Biochemist: Which surface of the target does this nanobody cover? The target is a DUF4258 domain-containing protein from Hymenobacter, possibly just one domain of it.

Target: MVCVSLELIAHVLQRLFTRGISVADVEETIHQGSIIKRYDDDKPFPSVLLLHFVLERPLHPVVAQDPATGICVAVTVYEPDPLLWNADFTEKIRT

Starting nanobody: QVQLQESGGGLVQPGGSLRLSCIASGRTFSIASMGWFRQVPGKERTFVSGIRLRRGYEYYVNSVKGRFTISRDRAKNTVYLQMNSLKPEDTAVYYCAATRGYDEVDYWGQGTQVTVSS

Predicted complex (target, then binder):
Amino acid sequence: MVCVSLELIAHVLQRLFTRGISVADVEETIHQGSIIKRYDDDKPFPSVLLLHFVLERPLHPVVAQDPATGICVAVTVYEPDPLLWNADFTEKIRT
Amino acid sequence: QVQLQESGGGLVQPGGSLRLSCIASGRTFSIASMGWFRQVPGKERTFVSGIRLRRGYEYYVNSVKGRFTISRDRAKNTVYLQMNSLKPEDTAVYYCAATRGYDEVDYWGQGTQVTVSS
């Protein structure tokens, strides 16, 4: 995924701060990660769920992109729970 | 086991500057990051800025980017928030926060009032 720029909203920045995840780890995930789900109906812009491993830690950012400008907004970022996700962290386990 | 003490708040005109300081004392070896939250009466505390103490990674919310600068002095267990180009919207109680990095703020300061008014 290629972004002209990346904006992180305040709630995401707080979670990165309390979780010890750097903005650089999120940027690496966006540039090198795999799109594992698309949310084409998201507002104001379509978003995607990405997967990447940073130092063997799985990261799941949800990123919206303005298709006209290429500007990206990280809407949420988390480390997926291995109890809720399959071994590849690509699909949720049904409970 | 960790105490946080803020200083540097006050009353300032729009466009002015303040520098907040926060000194951590006690069992500080476990603190991974320190930062600042702010609270307007009747609302929740909101994150403003933070810094990873060892690596120096800085976090800024968009509303303060380019106006506020966070820094640290590791030898003194102190972080600073330089607040420039202050706006009335920056008026709040500013709280120092410290985290061990396990998805919560572990320690809070008592808060220092910042008032931006003409």
């Amino acid at each position: 995924m290629v972004c002209v720029s990346l904006e992180l909203i305040a709630h995401v920045l707080q979670r990165l701060f309390t979780r010890g995840i750097s903005v650089a780890d999120v940027e690496e995930t966006i540039h090198q990660g795999s799109i594992i789900k698309r949310y084409d109906d998201d507002k104001p812009f379509p978003s995607v769920l990405l997967l990447h491993f940073v130092l063997e830690r799985p990261l799941h950012p949800v990123v919206a992109q303005d298709p006209a400008t290429g500007i990206c907004v990280a809407v949420t970022v988390y480390e997926p729970d291995p109890l809720l996700w399959n071994a590849d962290f690509t699909e949720k386990i049904r409970t | 086991q960790v105490q946080l003490q803020e200083s540097g708040g006050g009353l300032v005109q729009p466009g002015g500057s303040l520098r907040l300081s926060c000194i951590a004392s006690g069992r500080t070896f476990s603190i991974a990051s320190m930062g600042w939250f702010r609270q307007v009466p009747g609302k929740e505390r909101t994150f403003v800025s933070g810094i990873r103490l060892r690596r120096g990674y800085e976090y800024y919310v968009n509303s303060v980017k380019g106006r506020f600068t966070i820094s640290r002095d590791r030898a003194k267990n102190t972080v600073y928030l330089q607040m420039n180009s202050l706006k009335p919207e920056d008026t709040a109680v500013y709280y120092c926060a410290a985290t061990r990095g396990y998805d919560e703020v572990d320690y809070w300061g008592q808060g220092t009032q910042v008032t931006v008014s003409s």

Structural biologist: Mainly a helix carrying target Leu13 to Arg19, and the following loop, Gly20 to Ser22. Numbering is sequential along each chain, not by an antibody scheme. All structures and binding outcomes here are computed, not measured.

Biochemist: What does the first step, G50I/T99Q, do?

Structural biologist: Binder Gly50 in CDR2 grazes target Phe17, and Thr99 in CDR3 packs against it. The result is a large predicted loss, with no reliable pose. Crowding around Phe17 is plausible, but either edit could be responsible.

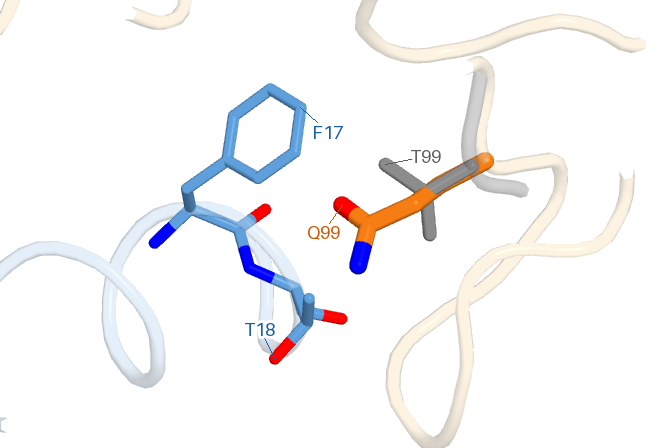
T99Q overlaid on the parent's pose near target Phe17 and Thr18, with the old side chain gray, the new one orange and target residues blue. Only one of the repeated predictions is pictured each time, with dashes for its possible hydrogen bonds; the text follows the consensus of the predictions, so the two can differ.

Biochemist: And G50S alone, at that same glycine?

Structural biologist: Computed binding goes down sharply, and the pose becomes uncertain. Apparently even serine is too much here, whether through crowding or lost backbone flexibility.

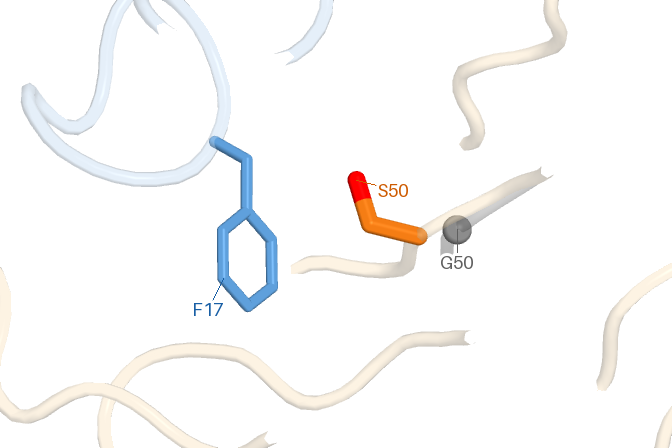
G50S beside target Phe17.

Biochemist: What about Y59F in CDR2?

Structural biologist: Binder Tyr59 rests on target Leu16 and Phe17 and hydrogen-bonds to the Ile21 backbone. The modelled interface deteriorates. Phenylalanine keeps the packing but lacks that bond, and binder Tyr102 loses its backbone bond to target Thr18. The ring may need its hydroxyl to sit well.

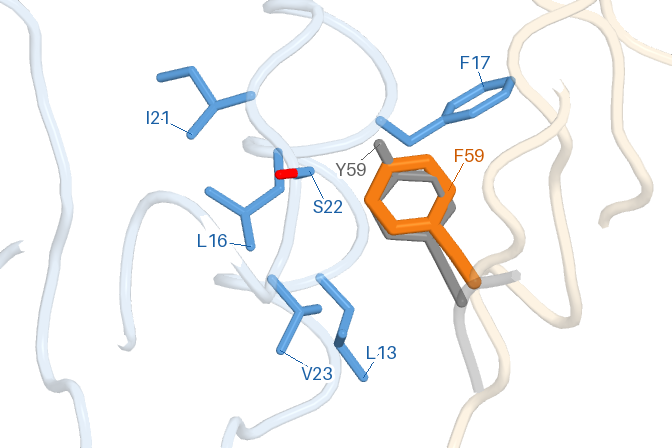
Y59F near target Leu16, Phe17 and Ile21.

Biochemist: Suppose we take R52N/Y59R.

Structural biologist: Besides Tyr59, this replaces CDR2's Arg52, which touches target Gly20 and hydrogen-bonds to its backbone. The design is far less likely to bind, by the model, and has no dependable pose. Arginine at 59 may suit the hydrophobic patch poorly, though this step cannot separate the edits.

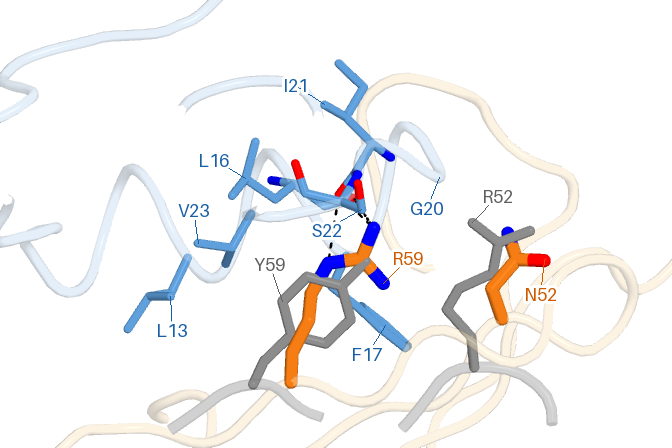
R52N/Y59R near target Leu16, Phe17, Gly20 and Ile21.

Biochemist: How does M34Y fare?

Structural biologist: Binder Met34 in CDR1 only brushes target Phe17. Predicted affinity is essentially unchanged. Tyrosine's contact is equally faint, probably because this position faces into the nanobody. Binder Val61 adds a contact with target Leu13, but the parent stays.

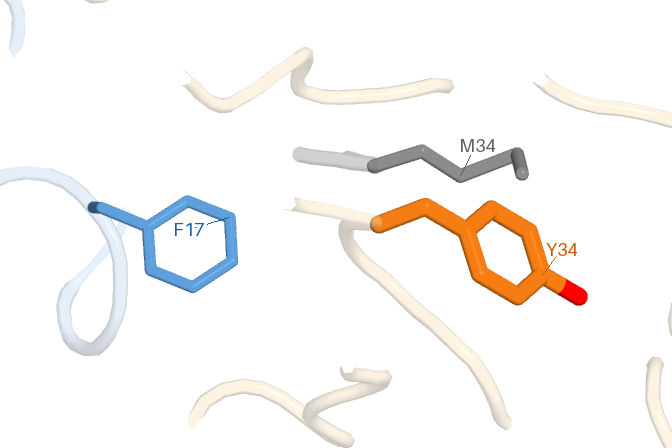
M34Y near target Phe17.

Biochemist: And next door, S33Y?

Structural biologist: Binder Ser33 lies against target Phe17. Predicted affinity decreases steeply. No convincing pose emerges, suggesting there is no room for another ring.

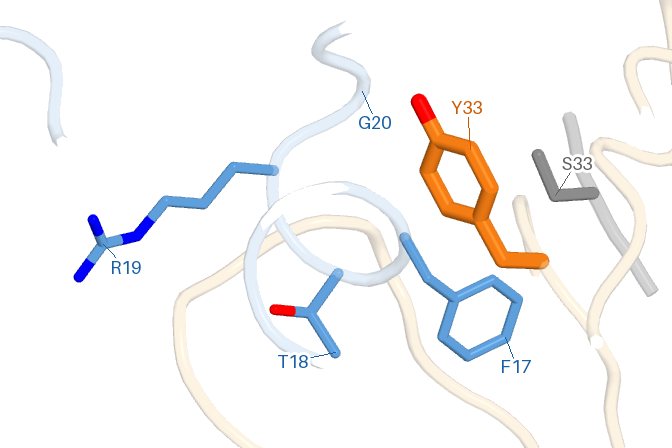
S33Y beside target Phe17 to Gly20.

Biochemist: What happens with G35N/Y59W?

Structural biologist: Binder Gly35 in CDR1 lightly touches target Phe17, while Tyr59 bridges helix and loop. The modelled interface deteriorates badly, leaving no trustworthy pose. Both replacements are larger, so either might obstruct the helix.

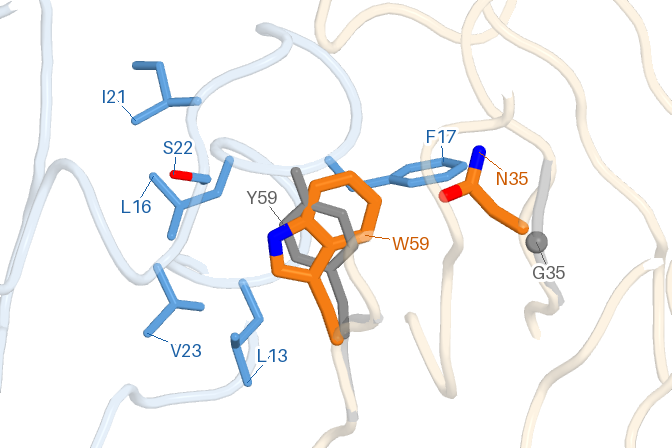
G35N/Y59W overlaid on the parent's pose near target Leu16, Phe17 and Ile21.

Biochemist: In CDR3, what about D103L/E104Y?

Structural biologist: Binder Asp103 forms salt bridges with target Arg15 and Arg19 and a backbone bond with Thr18, which Glu104 hardly reaches. This is a predicted loss. Leu103 still bonds to Thr18 and lies against Arg19, and Tyr104 stays marginal. The missing salt bridges probably outweigh new packing by binder Tyr59 and Val61, though two residues change.

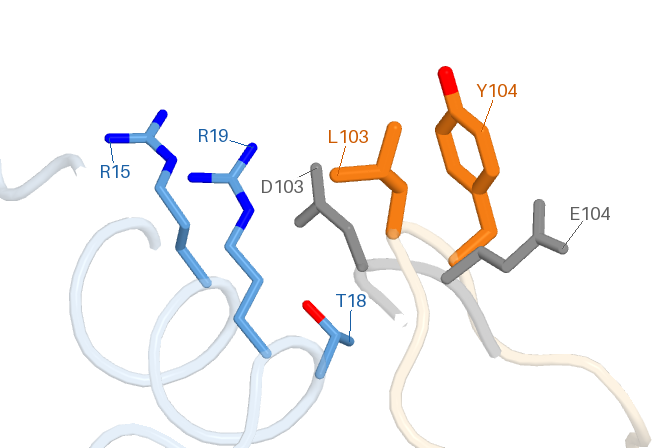
D103L/E104Y near target Arg15, Thr18 and Arg19.

Biochemist: And Y102H?

Structural biologist: Binder Tyr102 bonds to target Thr18, backbone to backbone. Computed binding holds level, so the parent remains. Histidine keeps the bond, which does not involve the side chain.

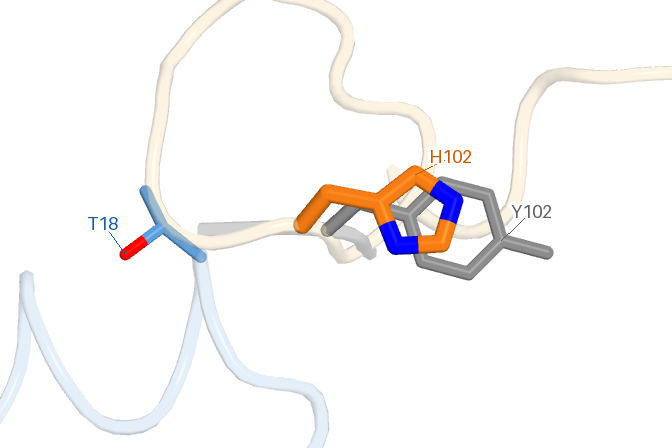
Y102H beside target Thr18.

Biochemist: What does M34I/G35L give?

Structural biologist: Both original binder residues sit at the edge of target Phe17. It gives a large predicted loss, without a credible pose. Since position 34 accepts tyrosine, I suspect the leucine replacing glycine, but isoleucine's branching could also matter.

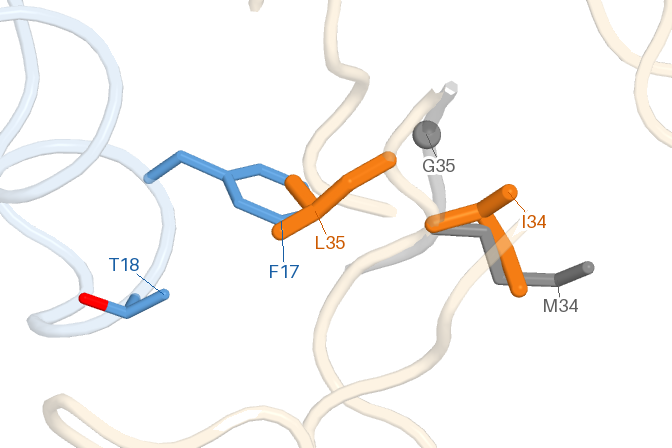
M34I/G35L overlaid on the parent's pose near target Phe17 and Thr18.

Biochemist: How about R52K?

Structural biologist: Binder Arg52 both touches target Gly20 and bonds to its backbone. The design is about as likely to bind, by the model, and is not kept. Lysine retains the hydrogen bond without the packing, which therefore seems to count for little.

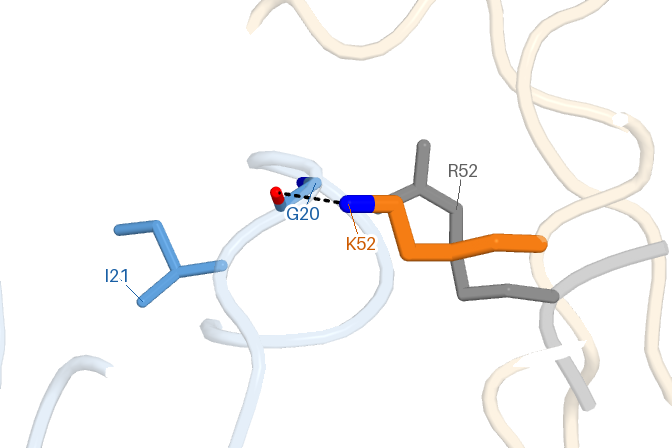
R52K near target Gly20 and Ile21.

Biochemist: And Y102W/D103I?

Structural biologist: These binder positions hold target Thr18 through their backbones, and Asp103 pairs with Arg15 and Arg19. Computed binding goes down. Trp102 loses its bond, while Ile103 keeps one to Thr18 but cannot form salt bridges. Either change could contribute, though removing the acid again looks costly.

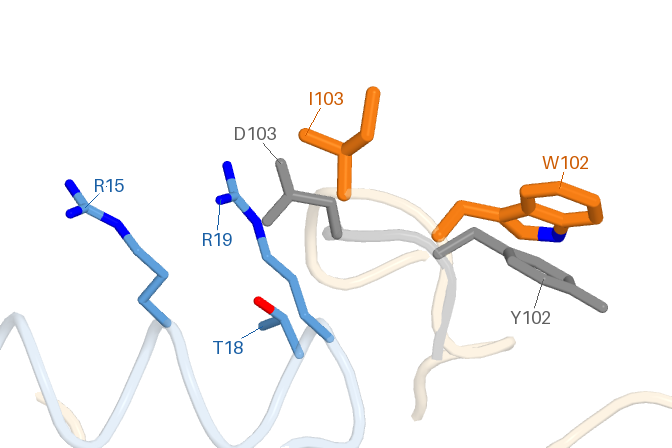
Y102W/D103I near target Arg15, Thr18 and Arg19.

Biochemist: What about F29S in CDR1?

Structural biologist: Binder Phe29 has no consistent contact with the target. Predicted affinity hardly moves, and the parent stands. Serine makes no lasting contact either, as expected away from the interface.

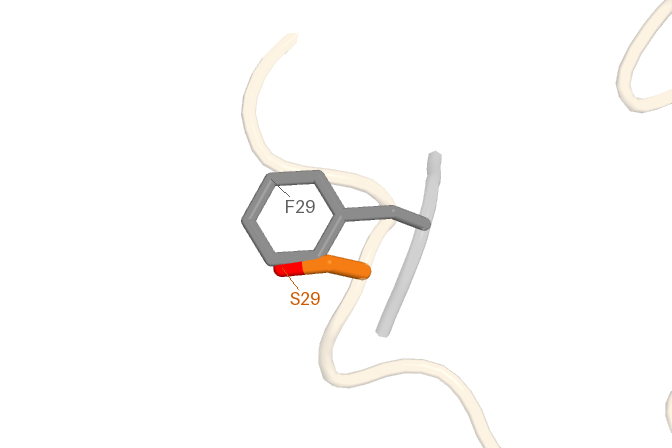
F29S, with no target residue close enough to draw.

Biochemist: And S33D?

Structural biologist: This is the binder serine lying against target Phe17 again. Predicted affinity decreases. Aspartate still packs there, but a negative charge is probably costly to bury against an aromatic ring.

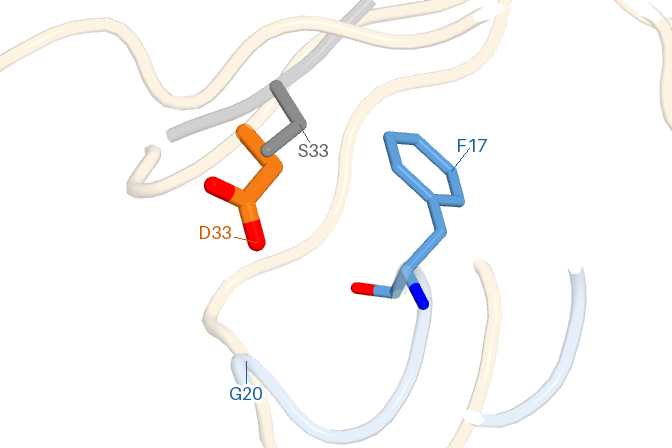
S33D near target Phe17 and Gly20.

Biochemist: What comes of R52N/V105I?

Structural biologist: Binder Arg52 bonds to target Gly20, and Val105 in CDR3 just reaches Thr18. The pair brings a predicted gain and becomes the parent. Asn52 only skims Gly20, and Ile105 skims Phe17 and Thr18. Binder Tyr59 adds a bond to the target Leu16 backbone and packs against Ile21 and Val23, while binder Asp103 loses its backbone bond to Thr18. Closer seating of CDR2 may explain the gain, but neither edit can be credited alone. It also points to Y59R as the likelier problem in R52N/Y59R.

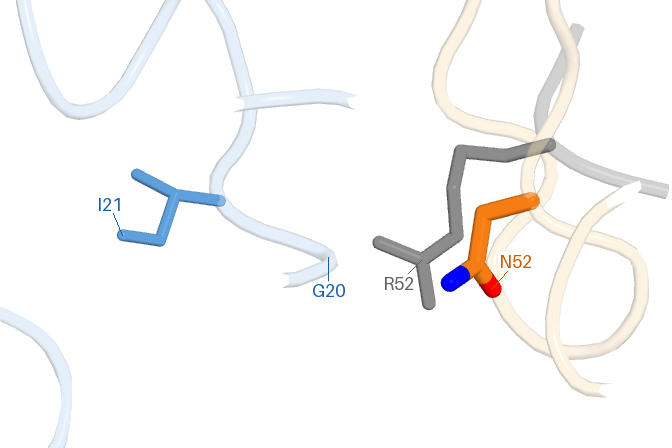
R52N near target Gly20 and Ile21.

Biochemist: On that parent, what does G35I/D103T do?

Structural biologist: Binder Gly35 borders target Phe17, and Asp103 pairs with Arg15 and Arg19. Computed binding goes down heavily, with no well-defined pose. Added bulk at 35 and lost charge at 103 are both plausible causes.

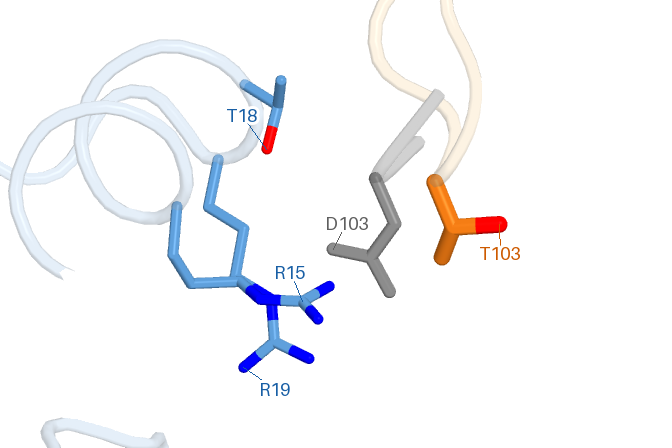
G35I/D103T overlaid on the parent's pose near target Arg15, Thr18 and Arg19.

Biochemist: And Y59I?

Structural biologist: Binder Tyr59 now bonds to the backbones of target Leu16 and Ile21, and packs against both, plus Phe17 and Val23. The modelled interface improves, making this the parent. Ile59 gives up the bonds and contacts target Leu13, Leu16 and Phe17. Binder Phe37 also reaches Phe17, and binder Arg55 forms a salt bridge with target Asp25 and touches target Leu55. A compact aliphatic group may let the helix settle closer. So the hydroxyl seems useful only with the ring, although Y59F has a different parent.

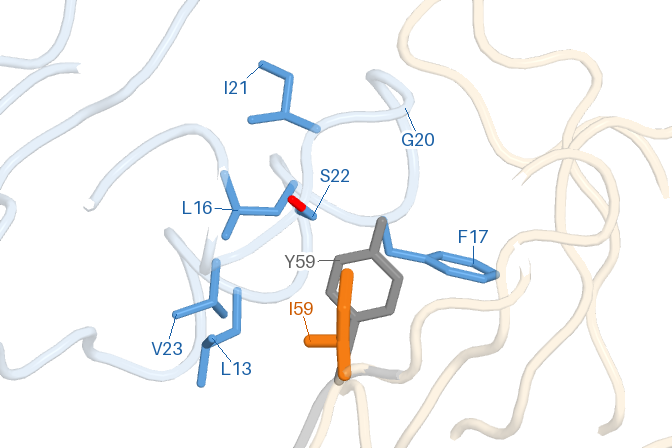
Y59I near target Leu13, Leu16, Phe17 and Ile21.

Biochemist: What about Y57S in CDR2?

Structural biologist: Binder Tyr57 hydrogen-bonds to the backbones of target Gly20 and Ile21 and covers Ile21 and Ser22. The variant is less likely to bind, by the model. Serine keeps only a faint contact with Ser22, and binder Phe37 loses target Phe17. Serine is probably too short to hold the loop.

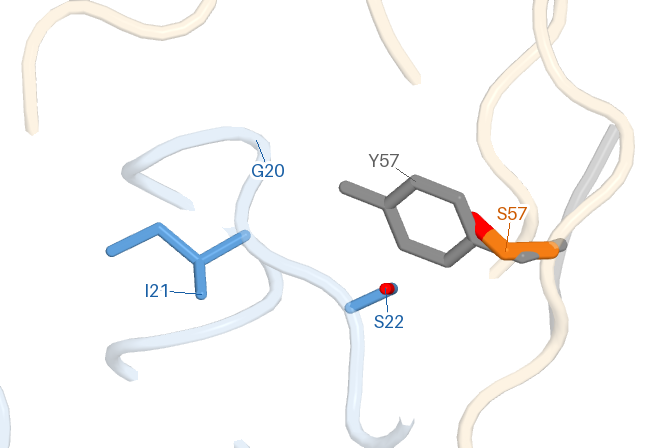
Y57S near target Gly20, Ile21 and Ser22.

Biochemist: And I59L?

Structural biologist: Binder Ile59 sits against target Leu13, Leu16 and Phe17. There is no clear predicted gain or loss, so isoleucine stays. Leucine misses Leu13 but keeps the other two, which apparently suffices.

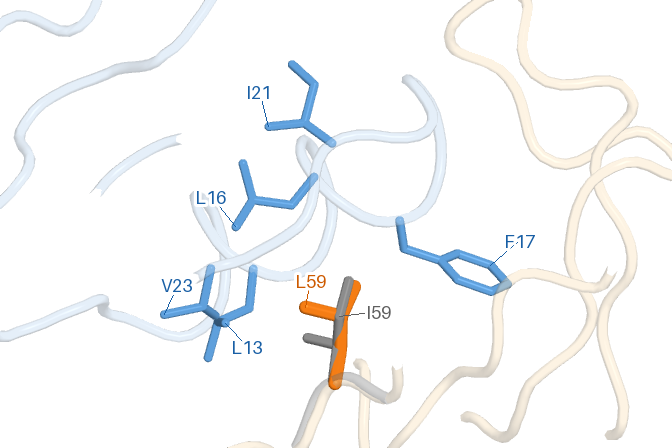
I59L near target Leu13, Leu16 and Phe17.

Biochemist: Which design is best overall?

Structural biologist: The one carrying R52N/Y59I/V105I. It shows a large predicted gain over the start, with a confidently modelled interface.

Final nanobody: QVQLQESGGGLVQPGGSLRLSCIASGRTFSIASMGWFRQVPGKERTFVSGINLRRGYEIYVNSVKGRFTISRDRAKNTVYLQMNSLKPEDTAVYYCAATRGYDEIDYWGQGTQVTVSS

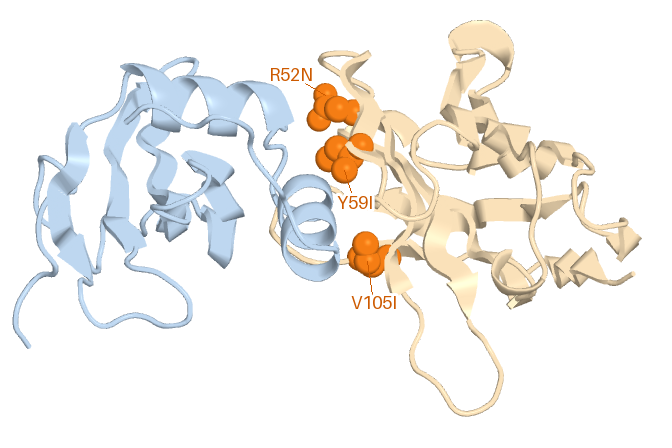
The final complex, with the target pale blue, the binder pale orange and side chains that differ from the start as orange spheres.

Biochemist: So what does this target want from a binder?

Structural biologist: The predictions favor a close, largely hydrophobic cradle for target Phe17, formed by binder Ser33, Phe37, Phe47, Ile59, Thr99 and Ile105. Isoleucine or leucine suits position 59, and binder Phe47 and Val61 extend the cover to target Leu13. Around that core, they favor tyrosine at binder 57 for the target loop's backbone, and aspartate at 103 for target Thr18 and Arg19, though that aspartate is never changed alone. Binder Arg55 pairs with target Asp25, despite the like charge of target Arg57 nearby.

Binder positions 29, 34, 52 and 102 tolerate at least some substitution. What the predictions disfavor is bulk or negative charge at 33, replacing Gly50, shortening Tyr57 and, on the evidence of paired edits only, enlarging Gly35 or removing the charge at 103.